# Designing a minibinder for a CO dehydrogenase flavoprotein domain

The target is a bacterial CO dehydrogenase flavoprotein C-terminal domain-containing protein.

Target sequence: MNANSCYVKFPQPASRYPYVGCGVALSSSGGNCSDIRVGFSGVGEWAFRDAGIENALKGQALNASSIAAAAEKAAEGKAVLSDHFVSEEYRRAMSKVFAKRAITKVS

Starting binder sequence: REREIEELMKKYNIQEIVIFWNKKGDVETTFAFKSPLEARKALKDFKKDDSFLDQLGLKKKHKILEIKQEGDEVIVRLINKKNLQ

A model of the two together, with the target as the first chain:
Amino acid sequence: MNANSCYVKFPQPASRYPYVGCGVALSSSGGNCSDIRVGFSGVGEWAFRDAGIENALKGQALNASSIAAAAEKAAEGKAVLSDHFVSEEYRRAMSKVFAKRAITKVS
Amino acid sequence: REREIEELMKKYNIQEIVIFWNKKGDVETTFAFKSPLEARKALKDFKKDDSFLDQLGLKKKHKILEIKQEGDEVIVRLINKKNLQ
Repeated sequence: MNANSCYVKFPQPASRYPYVGCGVALSSSGGNCSDIRVGFSGVGEWAFRDAGIENALKGQALNASSIAAAAEKAAEGKAVLSDHFVSEEYRRAMSKVFAKRAITKVS
Repeated sequence: REREIEELMKKYNIQEIVIFWNKKGDVETTFAFKSPLEARKALKDFKKDDSFLDQLGLKKKHKILEIKQEGDEVIVRLINKKNLQ
């Protein structure tokens, strides 16, 4: 793939799933996103591609506003893990943060 | 490979790993730590033994150009062997 890629991984200590990973590959042309792939691990029971983010950016201009808007869709429609130490709400919030950072890095 | 990256993070108490691949296949890996002391300890180990690259899945295709500390971070720059002269 003729793209910049980024993988971000961080720990969630004391959780049954103690790590979260976010991978992004992005191709751009003329300041627009021509293709993007976003994947998460440690957010749902299984690793998944995030079609909501991908669809929000494919074909769109790449700027702080469009990236932030796309990242807000992180894990939409996905069952997200929750346990006594790390809530579903926290995982969804962190997914948005790391998607935004990873997409920004490869833009 | 997820497990190998997690083992590395646990060993050094790494707070975040960012692996960036550019279009040519060259890589920059940034390791974030809680303190400059922890970063320096990891830096010394990485300079002595590049086995951490196997844990990241990067050793086969890449050669280290630079390992440096910037505050609480260790940054490793790698060139894809196909890009060597």

All structures and outcomes here are computed predictions, not measurements.

Step 1. How is binding expected to respond to changing the binder's glutamate 6 to leucine, lysine 10 to arginine and lysine 23 to glutamate? It is likely impaired, so the starting sequence remains the working design. Binder Glu6 forms a salt bridge with target Lys9, Lys10 grazes target Tyr19, and Lys23 rests against target Ala3. The variant cannot be placed reliably on the target. Losing the salt bridge may matter, but no substitution can be singled out.

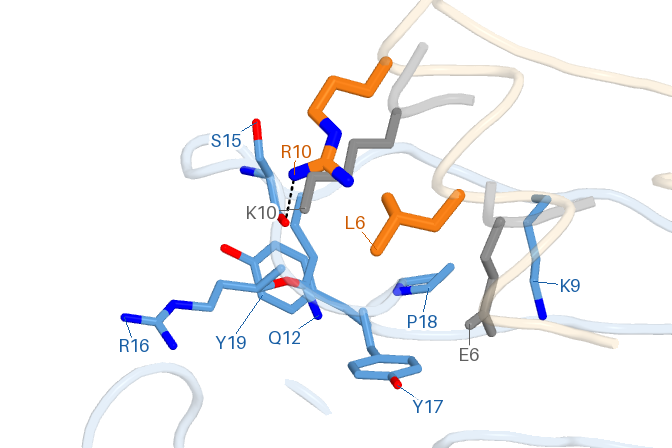
Glutamate 6 to leucine and lysine 10 to arginine near target Lys9 and Tyr19, with old side chains gray, new ones orange and target residues blue. Each close-up shows one of several predicted models, with close polar atoms joined by dashes; the text goes by what most predictions agree on, which may be fewer bonds.

Step 2. Does predicted binding rise after changing glutamate 6 to aspartate? No, it stays flat, and the substitution is not kept. Like glutamate, binder Asp6 pairs with target Lys9 and lies against target Tyr19, though it lacks the hydrogen bond to that tyrosine involving the backbone. Either acid appears able to reach the lysine's positive charge.

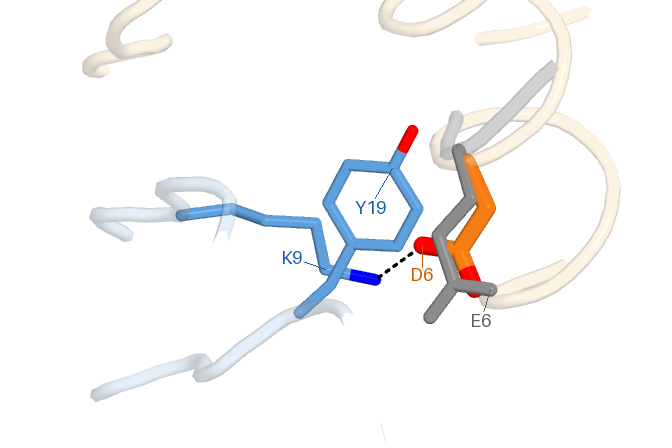
Glutamate 6 to aspartate, with target Lys9 and Tyr19.

Step 3. Does changing isoleucine 5 to leucine, glutamate 6 to lysine and isoleucine 19 to valine make predicted binding tighter or looser? Much looser, so the working design stands. Binder Ile5 and Glu6 contact target Lys9, and Ile19 contacts target Tyr7, but the variant has no dependable modelled position. Repulsion between the new lysine and target Lys9 is plausible, although the other substitutions may contribute.

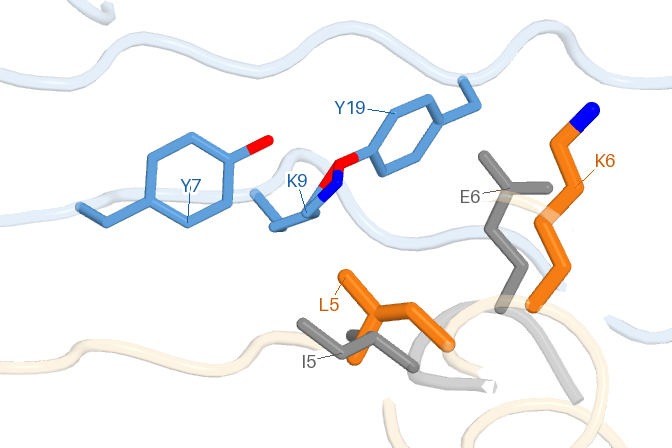
Glutamate 6 to lysine and isoleucine 5 to leucine, with target Tyr7, Lys9 and Tyr19.

Step 4. Changing glutamate 6 to aspartate, isoleucine 17 to leucine and valine 27 to alanine leaves predicted binding about equal: true or false? False; the variant is predicted to bind far better and becomes the working design. Binder Asp6 retains the salt bridge to target Lys9, while Leu17 keeps a backbone hydrogen bond with that lysine and now also packs against it. Binder Lys10 gains a backbone hydrogen bond to target Tyr19, and position 27 has no stable target contact before or after. Since Asp6 alone is neutral, the gain presumably needs Leu17, Ala27 or both.

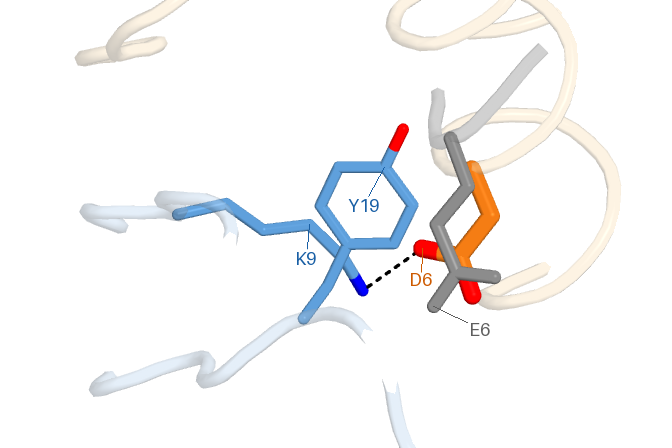
Glutamate 6 to aspartate, beside target Lys9 and Tyr19.

Step 5. What is the expected outcome of changing glutamate 2 to tyrosine, glutamate 16 to lysine and leucine 17 to methionine? Binding is likely impaired, and none is kept. Binder Tyr2 leans on target Tyr7, giving up glutamate's hydrogen bond to it and salt bridge with target Lys9. Binder Met17 shifts its packing from target Lys9 to Tyr7, and binder Lys16 puts a like charge beside target Arg101, glutamate's former partner. The lost charge pairing may explain the decline.

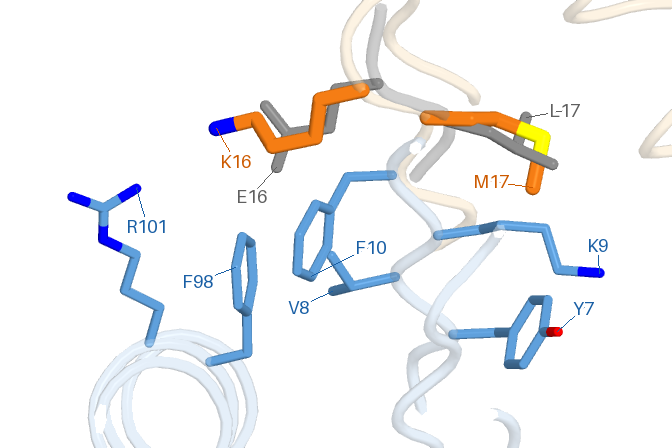
Glutamate 16 to lysine and leucine 17 to methionine, with target Tyr7, Val8, Lys9 and Arg101.

Step 6. Does modelled binding rise after changing isoleucine 5 to leucine, glutamate 16 to lysine and isoleucine 19 to asparagine? No, it falls sharply, and the working design is unchanged. Beforehand, binder Ile5 touches target Lys9, Glu16 pairs with target Arg101, and Ile19 shares a backbone hydrogen bond with target Tyr7. No reliable arrangement emerges afterward. Both the charge reversal and asparagine's low preference for strands could contribute.

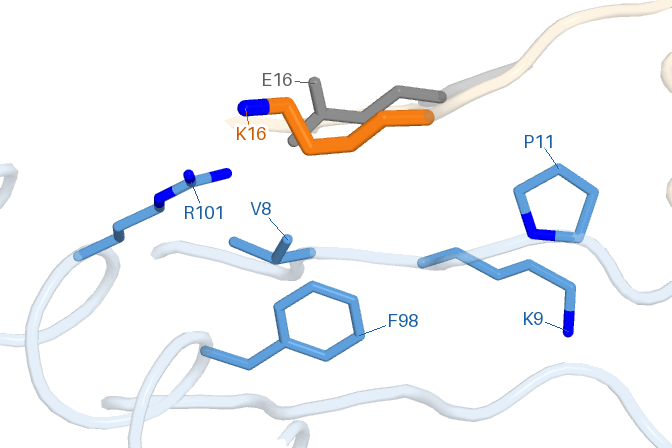
Glutamate 16 to lysine, with target Val8, Phe98 and Arg101.

Step 7. Is the lysine-bearing variant made by changing phenylalanine 20 to lysine predicted to be a tighter or a looser binder? Tighter, and it becomes the working design. Binder Phe20 lies against target Asn4, Lys105 and Val106, whereas Lys20 meets target Ala3, which binder Lys23 releases. Binder Trp21 gains a backbone hydrogen bond with target Asn4, Asn22 reaches target Met1, and Glu2 hydrogen bonds to target Ser41. Replacing the ring with a flexible chain may let the strands pair further toward the target's N-terminus.

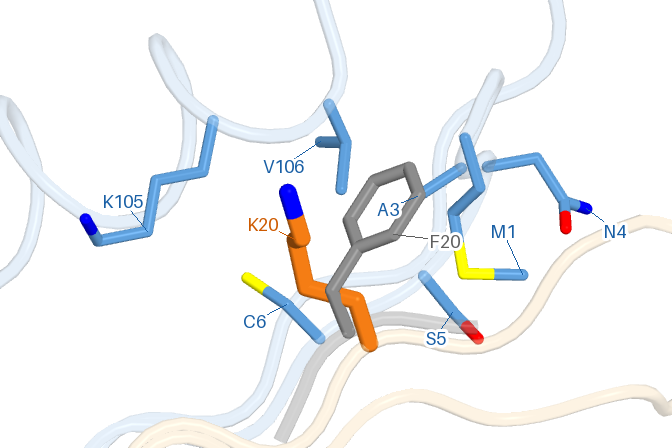
Phenylalanine 20 to lysine, with target Ala3, Asn4, Lys105 and Val106.

Step 8. The glutamate 28 to lysine variant and the working design are expected to bind about equally: true or false? False; predicted binding is worse, and Glu28 stays. This residue on the binder's second strand only brushes target Met1, while lysine settles against it. The closer contact does not explain the loss.

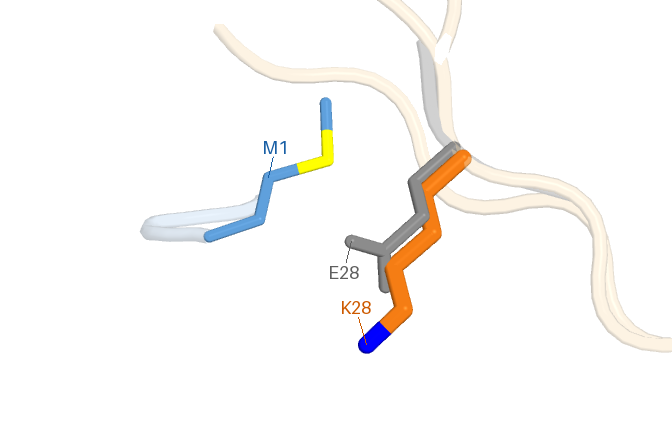
Glutamate 28 to lysine, with target Met1.

Step 9. What is expected of binding after changing aspartate 6 to tyrosine? It is likely to be severely impaired, so Asp6 stays. The ring contacts target Pro18 and Tyr19 but cannot replace the salt bridge to target Lys9. Hydrogen bonds from binder Glu2 to target Ser41 and binder Lys10 to target Tyr19 also disappear. Charge seems more valuable than bulk at this helix position.

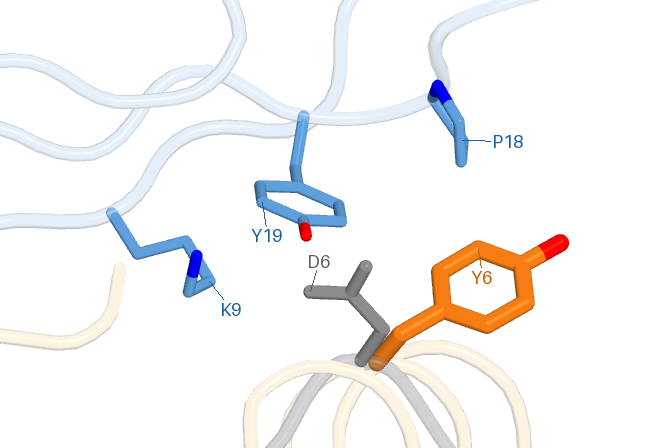
Aspartate 6 to tyrosine, with target Lys9, Pro18 and Tyr19.

Step 10. Does computed binding rise after changing glutamate 2 to glutamine, methionine 9 to aspartate and leucine 17 to arginine? No, it falls, and all three are dropped. The binder sits differently, with Gln2 losing glutamate's links to target Tyr7, Lys9 and Ser41. Binder Asp9 only skims target Tyr7, whereas methionine covers target Lys9 and Tyr19. The backbone partner of binder position 17 moves from target Lys9 to Tyr7, suggesting that the substitutions together shift the strand pairing.

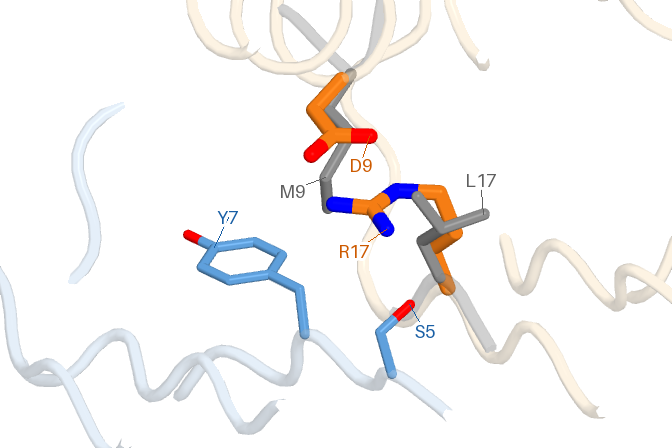
Leucine 17 to arginine and methionine 9 to aspartate near target Ser5 and Tyr7, with the old binder overlaid on the new pose.

Step 11. Does changing lysine 20 to histidine give a tighter or a looser predicted binder? A much looser one, so Lys20 stays. Histidine trades contact with target Ala3 for a hydrogen bond to target Asn4, and binder Asn22 loses target Met1. As phenylalanine also trails lysine, a rigid ring may fit poorly beside the target's N-terminus.

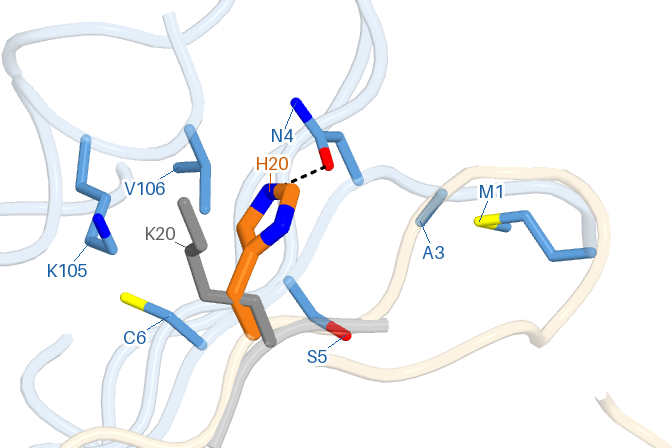
Lysine 20 to histidine, with target Met1, Ala3 and Asn4.

Step 12. Changing isoleucine 5 to methionine leaves expected binding about the same: true or false? False; the variant is predicted to bind better and becomes the working design. Binder Ile5 touches only target Lys9, while Met5 also touches target Tyr7. The longer, unbranched side chain probably reaches more nonpolar surface from its place on the helix.

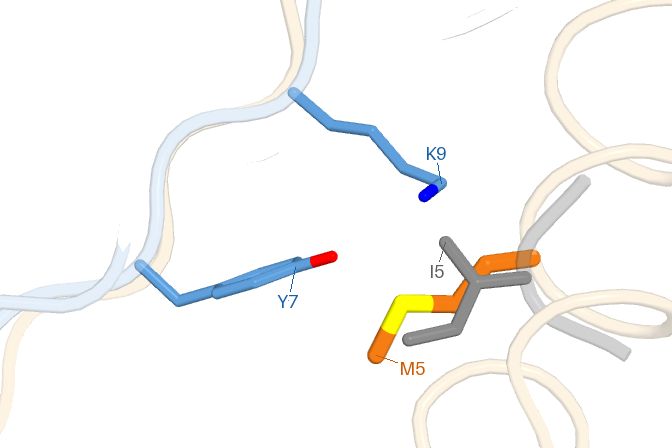
Isoleucine 5 to methionine, with target Tyr7 and Lys9.

Step 13. What binding outcome is expected from changing glutamate 16 to phenylalanine? A large impairment is likely, and the substitution is set aside. Binder Glu16 now lies against target Val8 and Phe10, without its earlier salt bridge. Phenylalanine keeps only the Phe10 contact, and binder Lys10 loses its hydrogen bond to target Tyr19. Despite the nonpolar neighbours, a bulky, uncharged ring appears ill suited here.

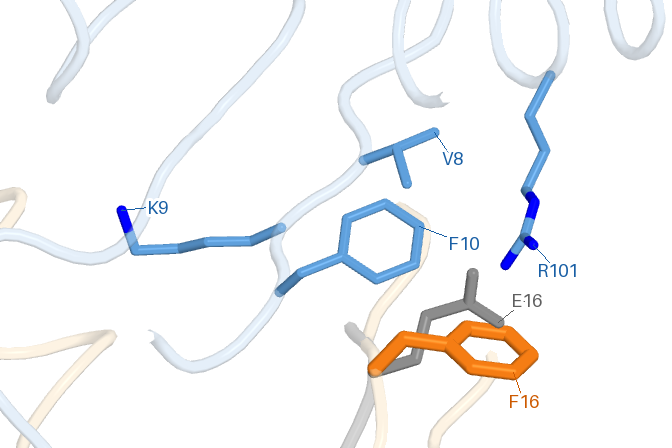
Glutamate 16 to phenylalanine, with target Val8, Phe10 and Arg101.

Step 14. Does predicted binding rise after changing tryptophan 21 to valine? No, it falls, and Trp21 stays. Valine preserves the backbone hydrogen bonds with target Asn4 and Ser5 but loses the packing against target Cys6 and Tyr7. The broad indole ring seems to add something that strand pairing alone cannot supply.

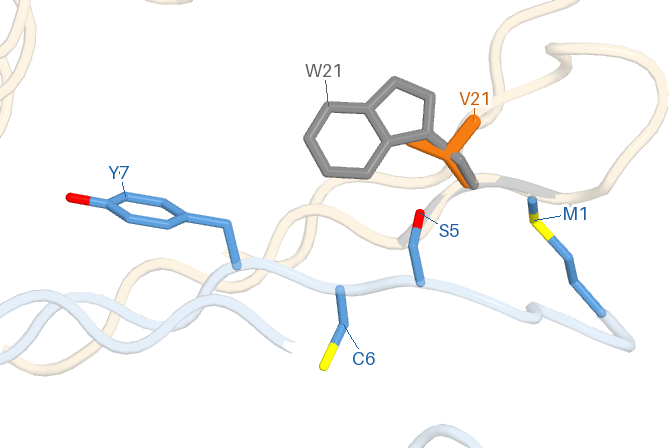
Tryptophan 21 to valine, with target Ser5, Cys6 and Tyr7.

Step 15. Is the lysine 10 to glutamate variant modelled as a tighter or a looser binder? Neither; predicted affinity roughly matches the working design, which keeps Lys10. Both residues make a backbone hydrogen bond to target Tyr19, which may be why reversing the side chain's charge matters little.

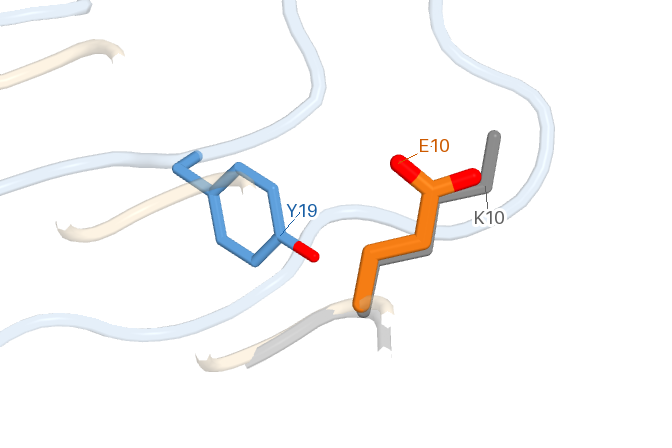
Lysine 10 to glutamate, with target Tyr19.

Step 16. The glutamate 16 to lysine variant is predicted to bind about as well as the working design: true or false? False; it is predicted to bind far worse, so Glu16 stays. Lysine holds on to target Phe10 but loses Val8, while binder Lys10 and Lys23 lose their backbone hydrogen bonds to target Tyr19 and Asn4, respectively. Repulsion from target Arg101 may contribute, though these contacts do not show it directly.

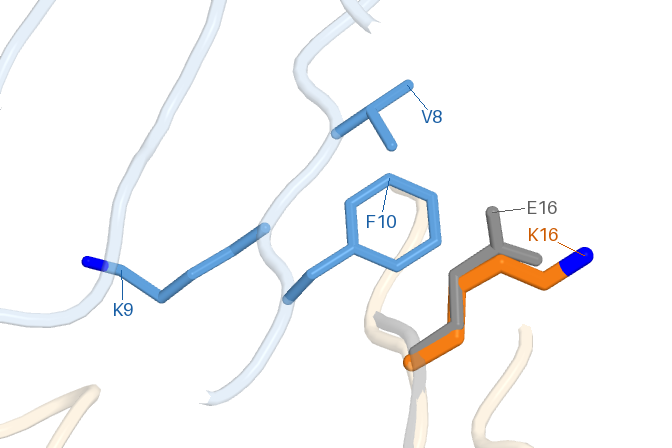
Glutamate 16 to lysine, with target Val8, Lys9 and Phe10.

The best design overall comes from step 12 and carries Met5, Asp6, Leu17, Lys20 and Ala27. Its interface is confidently modelled, and it is predicted to bind far better than the start.

Final binder sequence: REREMDELMKKYNIQELVIKWNKKGDAETTFAFKSPLEARKALKDFKKDDSFLDQLGLKKKHKILEIKQEGDEVIVRLINKKNLQ

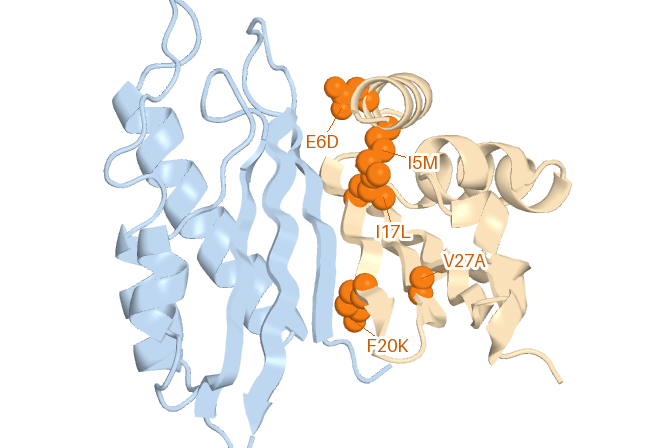
The final complex, with the target pale blue, the binder pale orange and side chains that differ from the start as orange spheres.

The predictions favor a binder strand whose positions 17, 19 and 21 pair with the target backbone from Asn4 to Lys9. Along that strand they prefer glutamate at 16, flexible lysine at 20 and a large aromatic residue at 21, with leucine at 17 supported only in combination. On the binder's helix, they favor acids at 2 and 6 to meet the charge of target Lys9, and methionines at 5 and 9 to pack around it and target Tyr7 and Tyr19, though positions 2 and 9 are never varied alone.

The predictions argue against replacing the binder's acid at 6 with tyrosine, placing lysine or phenylalanine at 16, putting a ring at 20, shrinking Trp21 to valine or reversing the charge at 28. Binder position 10 appears to tolerate either charge.